Scientist: The target is the bacterial dihydrolipoyllysine-residue acetyltransferase component of the pyruvate dehydrogenase complex.

Target sequence: MPSKNLHRNWVVIPHVTNHDDADITDLEAFRVQFNKENEKSGVKVTMLAFMIKAAVAALKKFPEFNSSLDGDQLVMKNYFHIGFAADTPNGLVVPVIKDADQKGIVQISKEMGELAAKAREGKLAPADMQGGCFSISSLGGIGGRYFTPIINAPEVAIMGVCKSSIEPKWDGKQFAPRLMLPLSLSWDHRVIDGAAAARFNVYFASLLADFRRIVM

Starting binder: QELLAAFPSRDIRVVVFEIPLKNGTEEALERMLRLAEKFLRRRRRRRRLADDDDDDDDDDLVIVFDKEKELEDENGDKYLSLQYRFMERR

Predicted starting complex, target first:
Amino acid sequence: MPSKNLHRNWVVIPHVTNHDDADITDLEAFRVQFNKENEKSGVKVTMLAFMIKAAVAALKKFPEFNSSLDGDQLVMKNYFHIGFAADTPNGLVVPVIKDADQKGIVQISKEMGELAAKAREGKLAPADMQGGCFSISSLGGIGGRYFTPIINAPEVAIMGVCKSSIEPKWDGKQFAPRLMLPLSLSWDHRVIDGAAAARFNVYFASLLADFRRIVM
Amino acid sequence: QELLAAFPSRDIRVVVFEIPLKNGTEEALERMLRLAEKFLRRRRRRRRLADDDDDDDDDDLVIVFDKEKELEDENGDKYLSLQYRFMERR
């Protein structure tokens, strides 16, 4: 049974979910090559770290997603703490990467590894799971394509990602193999409308398709 | 789409900005105020698409400063909390 907090969030928050795909062919190739080049230093970056940086960029462009709703008050945050969902023997937890806007991919990957290890050992402190602005929930290790992720209140949105797969995509001349990542964005419709959410998804996908856009 | 536009985000009457003090606050505040105005404009657009009966008061709303306080988190980091209200223009 899901936690009482997740059940309450599903019932109380008017969820809407929109789906899209990100072409991560080039980004995944870079990630693999970067890890190979840095194998001896022990550095290992994950695709989720790139998604956390893309989320920060998207939150800056669509700041209503970086908010929380408390009664009739909308709390808009000028800081970027990104949660990532992790399964543990005692249930689902959402550790938070604080100040993700001020950290590079390598640092975020290291912190994620440390938080995930704490989670598996049951050593996460309450502070490690508090203060989040936006969350990412990944089912890539299990499978499936799209789902309707439950918002981690008091946040107003959550990005769900599933297992990527090679798909034939028309490039104007032929079908080429592209690595496609399914995206599922859930949002609180009291705060965010569907047009904004669709634009958020398109922008987020565009960053994963060409990560150079983040520095522009 | 019309169902989504009709959802009652209009109940929001207060916007609170939380700005870390370790960063410059003046530019952050200006940006956050522009974002709140953008939120109001989206709210007005949604009402036109959905139902005129529900939305007339929003066209007269302005954002007015209410109060300021300093917050501190568990790590001792300090934040500026600025509260603004949506008020009828006079």

Colleague: All structures and effects on binding here come from computed models of the complex, not from measurement.

Scientist: Would the binder's K22R variant be preferred over the starting design for engaging the target?

Colleague: No, they are predicted to bind about equally. Lys22, in a loop, forms a salt bridge with the target's Asp99. Arginine keeps it, bridges to Asp101 and touches Gln102, with no evident benefit.

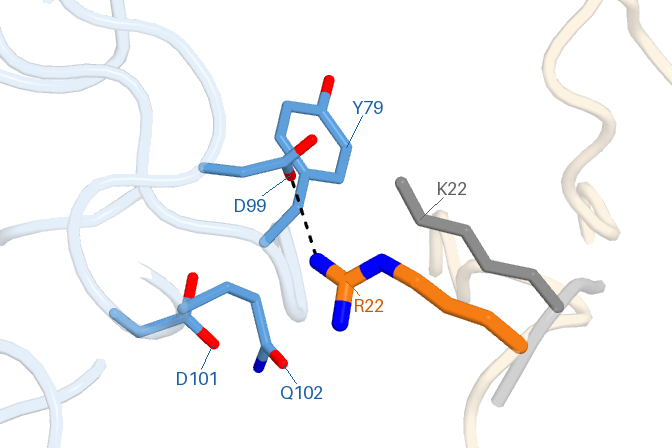
K22R near the target's Tyr79, Asp99, Asp101 and Gln102, with the old side chain gray, the new one orange and target residues blue. Throughout, dashed lines are the polar contacts of just the one model drawn; the description keeps to bonds found in a majority of the models.

Scientist: Tell me if V14P compromises binding.

Colleague: Yes, severely, in the prediction. Val14, in the binder's first strand, makes backbone hydrogen bonds with the target's Asp72 and Leu74. Proline keeps the Leu74 bond, but both it and neighbouring Arg13 lose their bonds to Asp72. With its rigid ring and no amide hydrogen, proline probably suits this paired strand poorly.

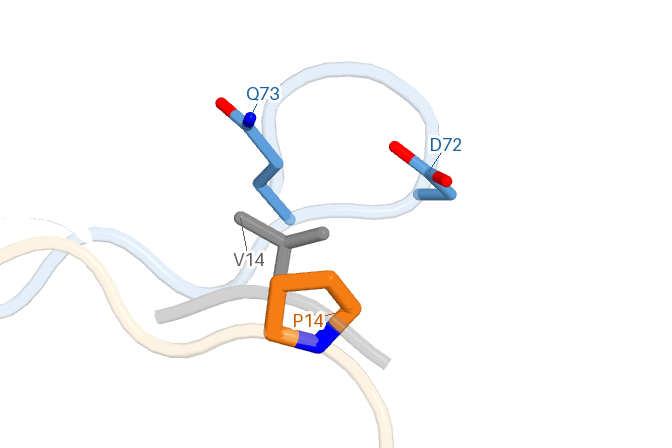
V14P with the target's Asp72 and Gln73.

Scientist: Weaker or stronger: the binder with D77R?

Colleague: Stronger, as modelled, so it becomes the baseline. Asp77, in the third strand, has no lasting target contact. Arginine lies against the target's Lys98 and forms a salt bridge with Asp99, though it also nears the positive Lys103. Elsewhere, the binder's Arg43 gains a hydrogen bond to the target's Arg190 backbone, while Lys22 loses its bridge and Arg13 and Val14 lose their Asp72 bonds. Putting a positive charge in place of a negative one near Asp99 plausibly helps.

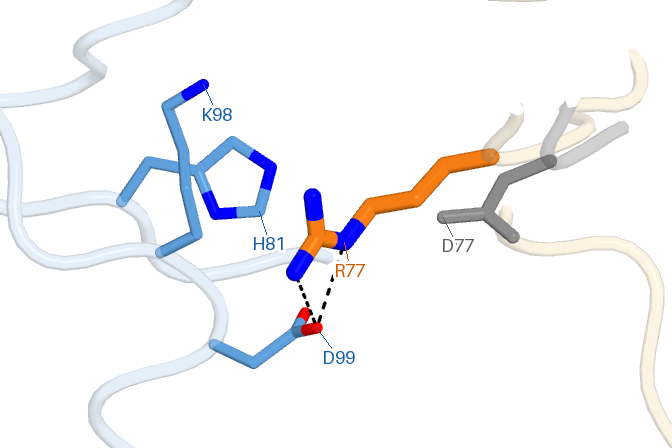
D77R with the target's His81, Lys98 and Asp99.

Scientist: With Arg77 in place, would V14P be preferred over the baseline?

Colleague: No, the baseline is predicted to bind far better. Proline keeps valine's contacts with the target's Gln73 and Leu74, though the binder's Ile12 leaves Leu69. This baseline already lacks the Asp72 bonds, so their loss cannot be the general explanation. Strain in the strand seems likelier.

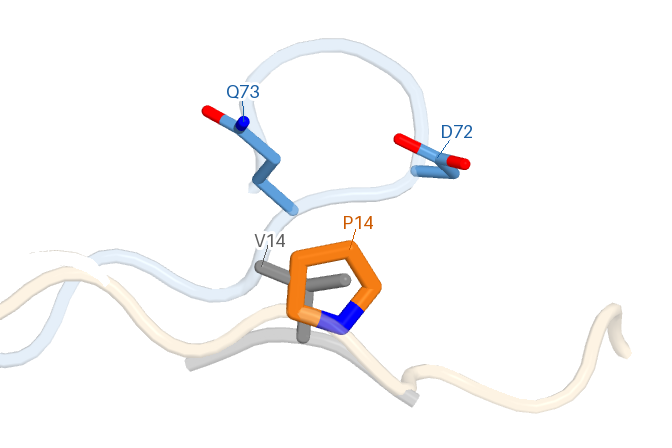
V14P in the Arg77 binder, with the target's Asp72 and Gln73.

Scientist: Does V15I compromise binding?

Colleague: Yes, predicted binding weakens. Val15 rests against the target's Met76, whereas isoleucine only grazes Met76 and Leu74. The binder's Phe39 also loses the target's Val191, and Arg43 its bonds to the Arg190 and Val191 backbone. The extra bulk may disturb how strand and helix sit together.

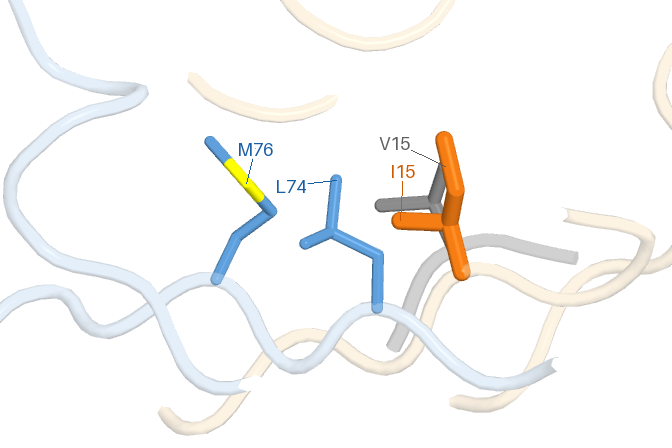
V15I with the target's Leu74 and Met76.

Scientist: Is the binder weaker or stronger with R31E?

Colleague: Stronger, by prediction, and this swap joins D77R in the baseline. Arg31, in the first helix, only brushes the target's Asn78, and glutamate has no steady partner there. Contacts don't explain the gain, though a negative charge might ease repulsion within this arginine-rich helix.

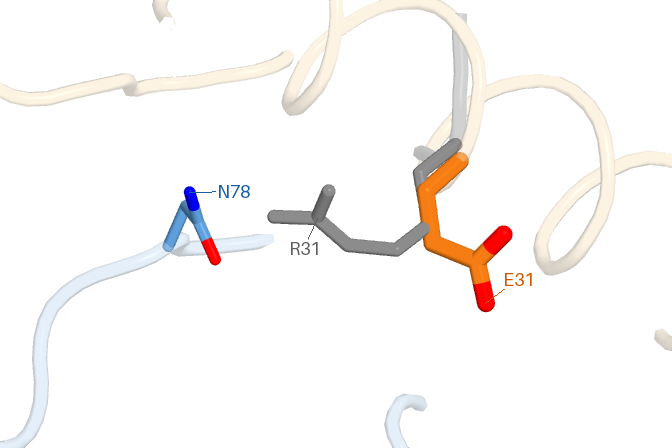
R31E with the target's Asn78.

Scientist: Would I19V be preferred for engaging the target?

Colleague: No, the baseline is expected to bind much better. Both side chains meet the target's Asn78 from the first strand, and the only contact lost is between the binder's Phe7 and the target's His189. That hardly explains so large a drop; perhaps isoleucine's extra carbon supports the binder's fold.

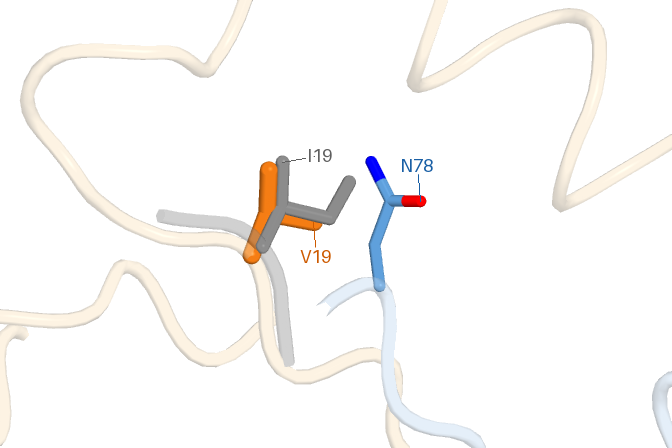
I19V with the target's Asn78.

Scientist: Tell me whether D60L compromises binding.

Colleague: It does, heavily, in the model. Neither residue at this loop position keeps contact with the target. The binder's Arg10 loses its backbone bond with the target's Arg190, while Phe7 picks up Pro14. Any effect of putting a greasy residue into this acidic stretch is presumably indirect.

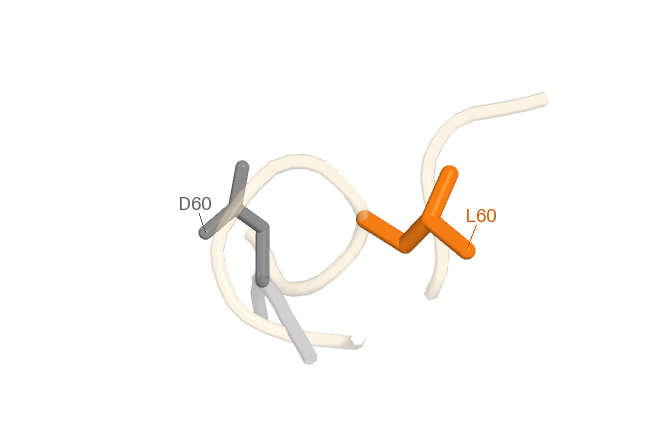
D60L, with no target residue close enough to draw.

Scientist: Weaker or stronger with K22R on the present baseline?

Colleague: Neither, the prediction says. Lys22 now just skims the target's Gln102, and arginine adds only glancing contact with Asn78 and Asp101. With or without a salt bridge, the two positive residues look interchangeable.

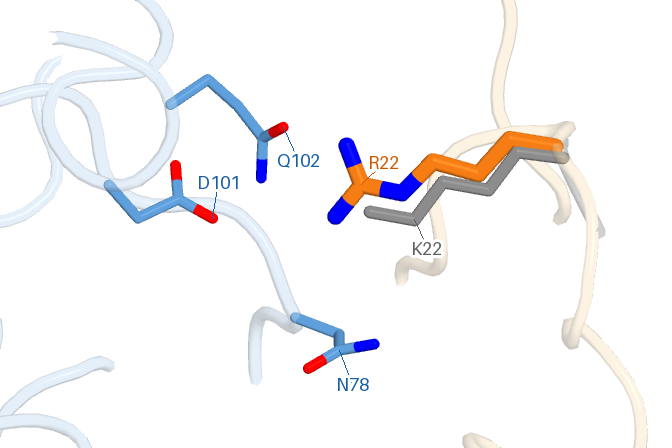
K22R with the target's Asn78, Asp101 and Gln102.

Scientist: Would the E2G variant be preferred over the baseline?

Colleague: No, its predicted binding is far weaker. Neither residue at this position in the opening loop holds the target. Yet the binder's Arg10 and Arg43 lose hydrogen bonds to the target's Arg190, and Phe39 leaves Glu64, while the Asp72 bonds return. Glycine's flexibility might unsettle the loop, but no direct contact explains it.

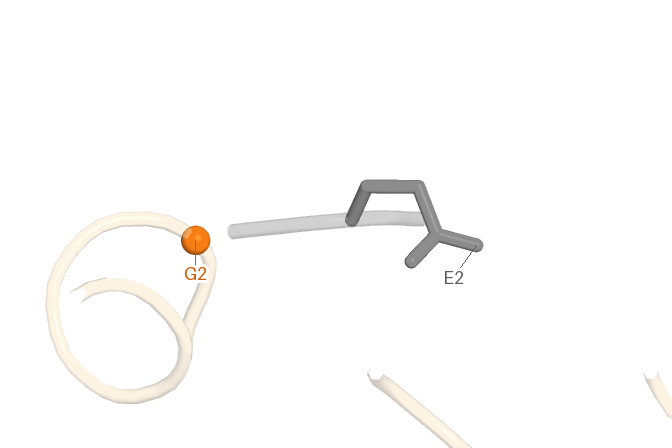
E2G, with the old binder laid onto the new pose and no target residue near enough to draw.

Scientist: Does V14P compromise binding now that Glu31 is present too?

Colleague: Yes, modelled binding is weaker, and the binder shifts on the target. Proline keeps the backbone bond with the target's Leu74 but loses valine's contact with Gln73. The binder's Phe7 and Arg10 lose contacts as Pro8 moves against the target's Ile192 and Asp193. Again, proline seems ill suited to this strand.

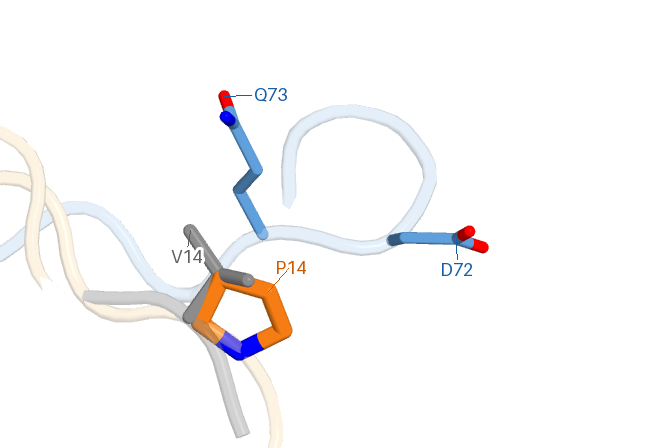
V14P in the Glu31 and Arg77 binder, with the target's Asp72 and Gln73.

Scientist: Weaker or stronger for the round with R13L?

Colleague: Weaker, as computed. Arg13, just before the first strand, has only marginal contact with the target's Asp72, and leucine has no steady contact. The binder's Arg10 also loses its hydrogen bonds to the target's Gly71 and Arg190, so position 13 may help arrange the loop.

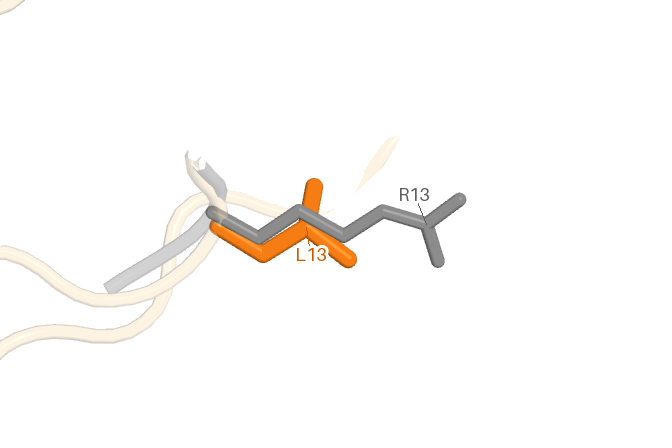
R13L, with no target residue within drawing range.

Scientist: Would R10N engage the target better than the baseline?

Colleague: No, the baseline is predicted to bind better. Arg10 hydrogen-bonds to the backbone of the target's Gly71, and lies along Arg190 with a backbone-to-backbone bond, despite their like charges. Asparagine trades all this for contact with Leu69, though the binder's Asp72 bonds return. Arginine's reach probably helps it span these target loops.

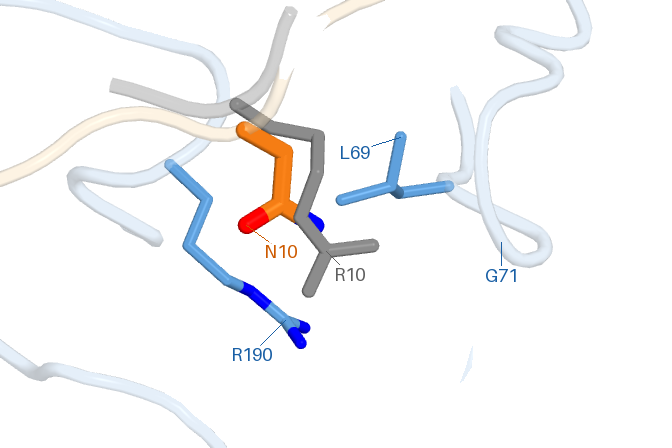
R10N with the target's Leu69, Gly71 and Arg190.

Scientist: Tell me if L21I compromises binding.

Colleague: No, predicted binding is essentially intact. Neither side chain engages the target from this loop, and a new contact between the binder's Val16 and the target's Gln73 makes no clear difference.

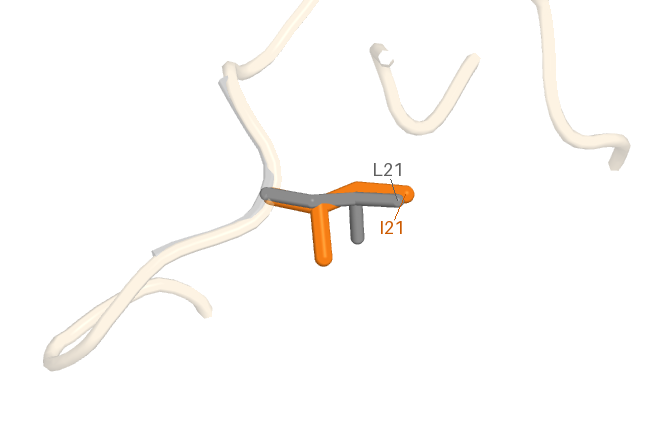
L21I, with no target residue close enough to show.

Scientist: Weaker or stronger: the binder with Q1D?

Colleague: Neither, in the model. Neither glutamine nor aspartate at the chain's tip holds the target, and the other contacts are unchanged. The added negative charge appears tolerated.

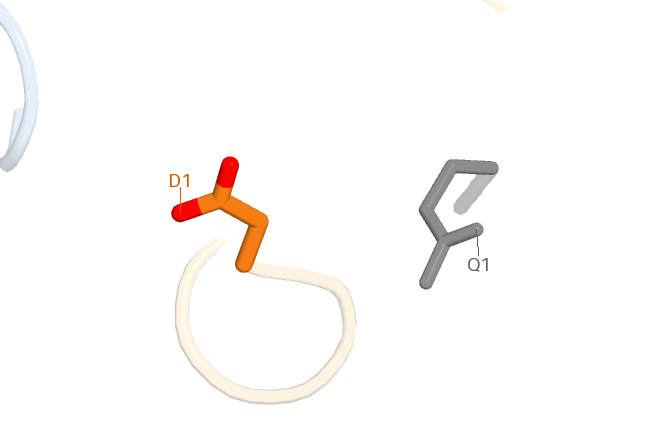
Q1D, with the old binder overlaid on the new pose and no target residue near enough to show.

Scientist: Would A36K be preferred over the baseline?

Colleague: No, it is expected to bind less well. Ala36, in the first helix, lightly touches the target's Met76. Lysine loses that contact, and the binder's Arg10 loses its bonds to Gly71 and Arg190, although Arg13 and Val14 regain Asp72. A long, charged side chain may fit poorly beside this hydrophobic patch.

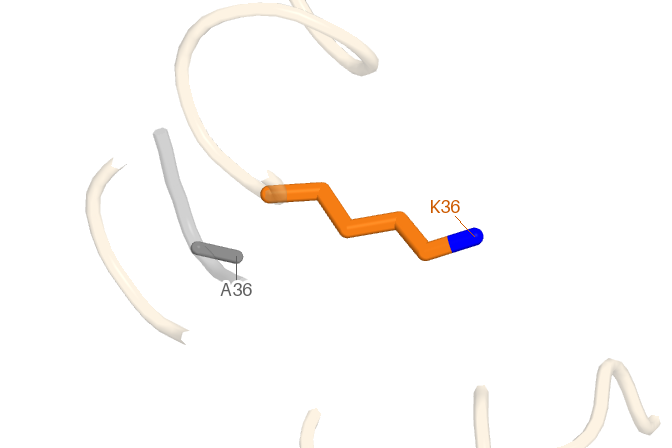
A36K, with the old binder laid onto the new pose and no target residue within drawing range.

Scientist: Does F39D compromise binding?

Colleague: Yes, the predicted loss is large. From the first helix, Phe39 nestles against the target's Glu64, Leu74 and Val191. Aspartate holds none of them, and the binder's Arg10 and Arg43 lose bonds to Gly71 and Arg190 respectively. A short acid probably leaves the hydrophobic surface uncovered and may be repelled by Glu64.

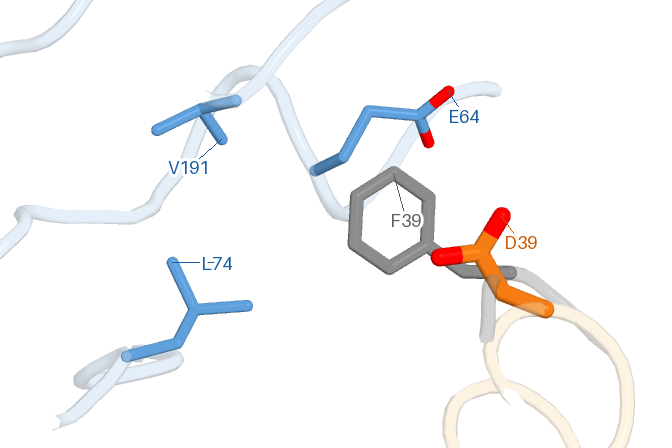
F39D with the target's Glu64, Leu74 and Val191.

Scientist: And is the binder weaker or stronger with P20I?

Colleague: Much weaker, by prediction. Pro20, at the end of the first strand, sits against the target's Asn78 and Tyr79. Isoleucine keeps the Tyr79 contact and makes a backbone hydrogen bond to Asn78, but the binder's Phe7 leaves His189 and Arg10 loses its bonds to Gly71 and Arg190. Here proline's rigidity may set a useful backbone shape.

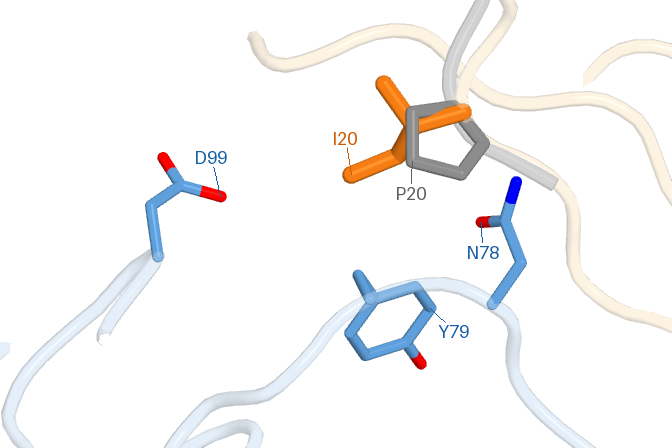
P20I with the target's Asn78, Tyr79 and Asp99.

Scientist: Which design comes out best overall?

Colleague: The one carrying D77R and R31E. It is predicted to bind far better than the start, with a confidently modelled interface.

Final binder: QELLAAFPSRDIRVVVFEIPLKNGTEEALEEMLRLAEKFLRRRRRRRRLADDDDDDDDDDLVIVFDKEKELEDENGRKYLSLQYRFMERR

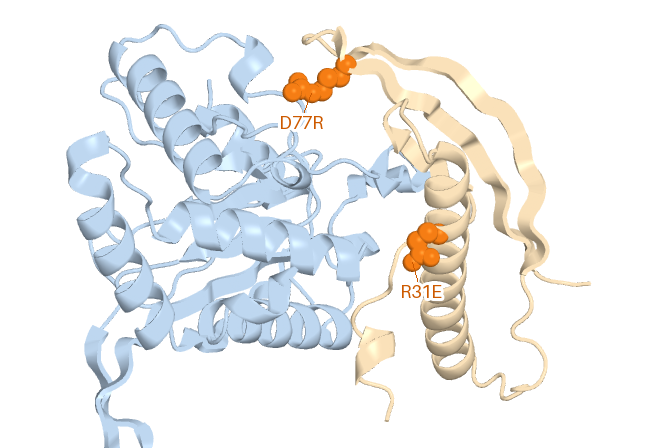
The whole final complex, with the target pale blue, the binder pale orange and the side chains that differ from the start as orange spheres.

Scientist: So what does this target want from a binder?

Colleague: The predictions favor a strand whose backbone pairs with the target's Leu74, Met76 and Asn78, through the binder's Val14, Val16 and Glu18. Along it, they prefer valine at 15, isoleucine at 19 and proline at 20. Hydrophobic side chains cover the adjoining surface: Val15, Phe17 and Met32 meet the target's Met76, and the large aromatic Phe39 meets Leu74 and Val191.

Around that, the models favor arginines: the binder's Arg77 by the target's Asp99, and Arg10 reaching Gly71 and Arg190. Arg42 and Arg46 bridge to Glu64 and Asp193, and Arg43 bonds to the backbone of Arg190 and Val191, though no swap tests those directly. At binder position 31, glutamate is preferred to arginine, and positions 1, 21 and 22 tolerate the swaps tried.

The predictions argue against proline at 14, lysine at 36 and aspartate at 39. They also favor keeping the binder's Glu2, Arg13 and Asp60, so a residue with little or no target contact is not necessarily free to change.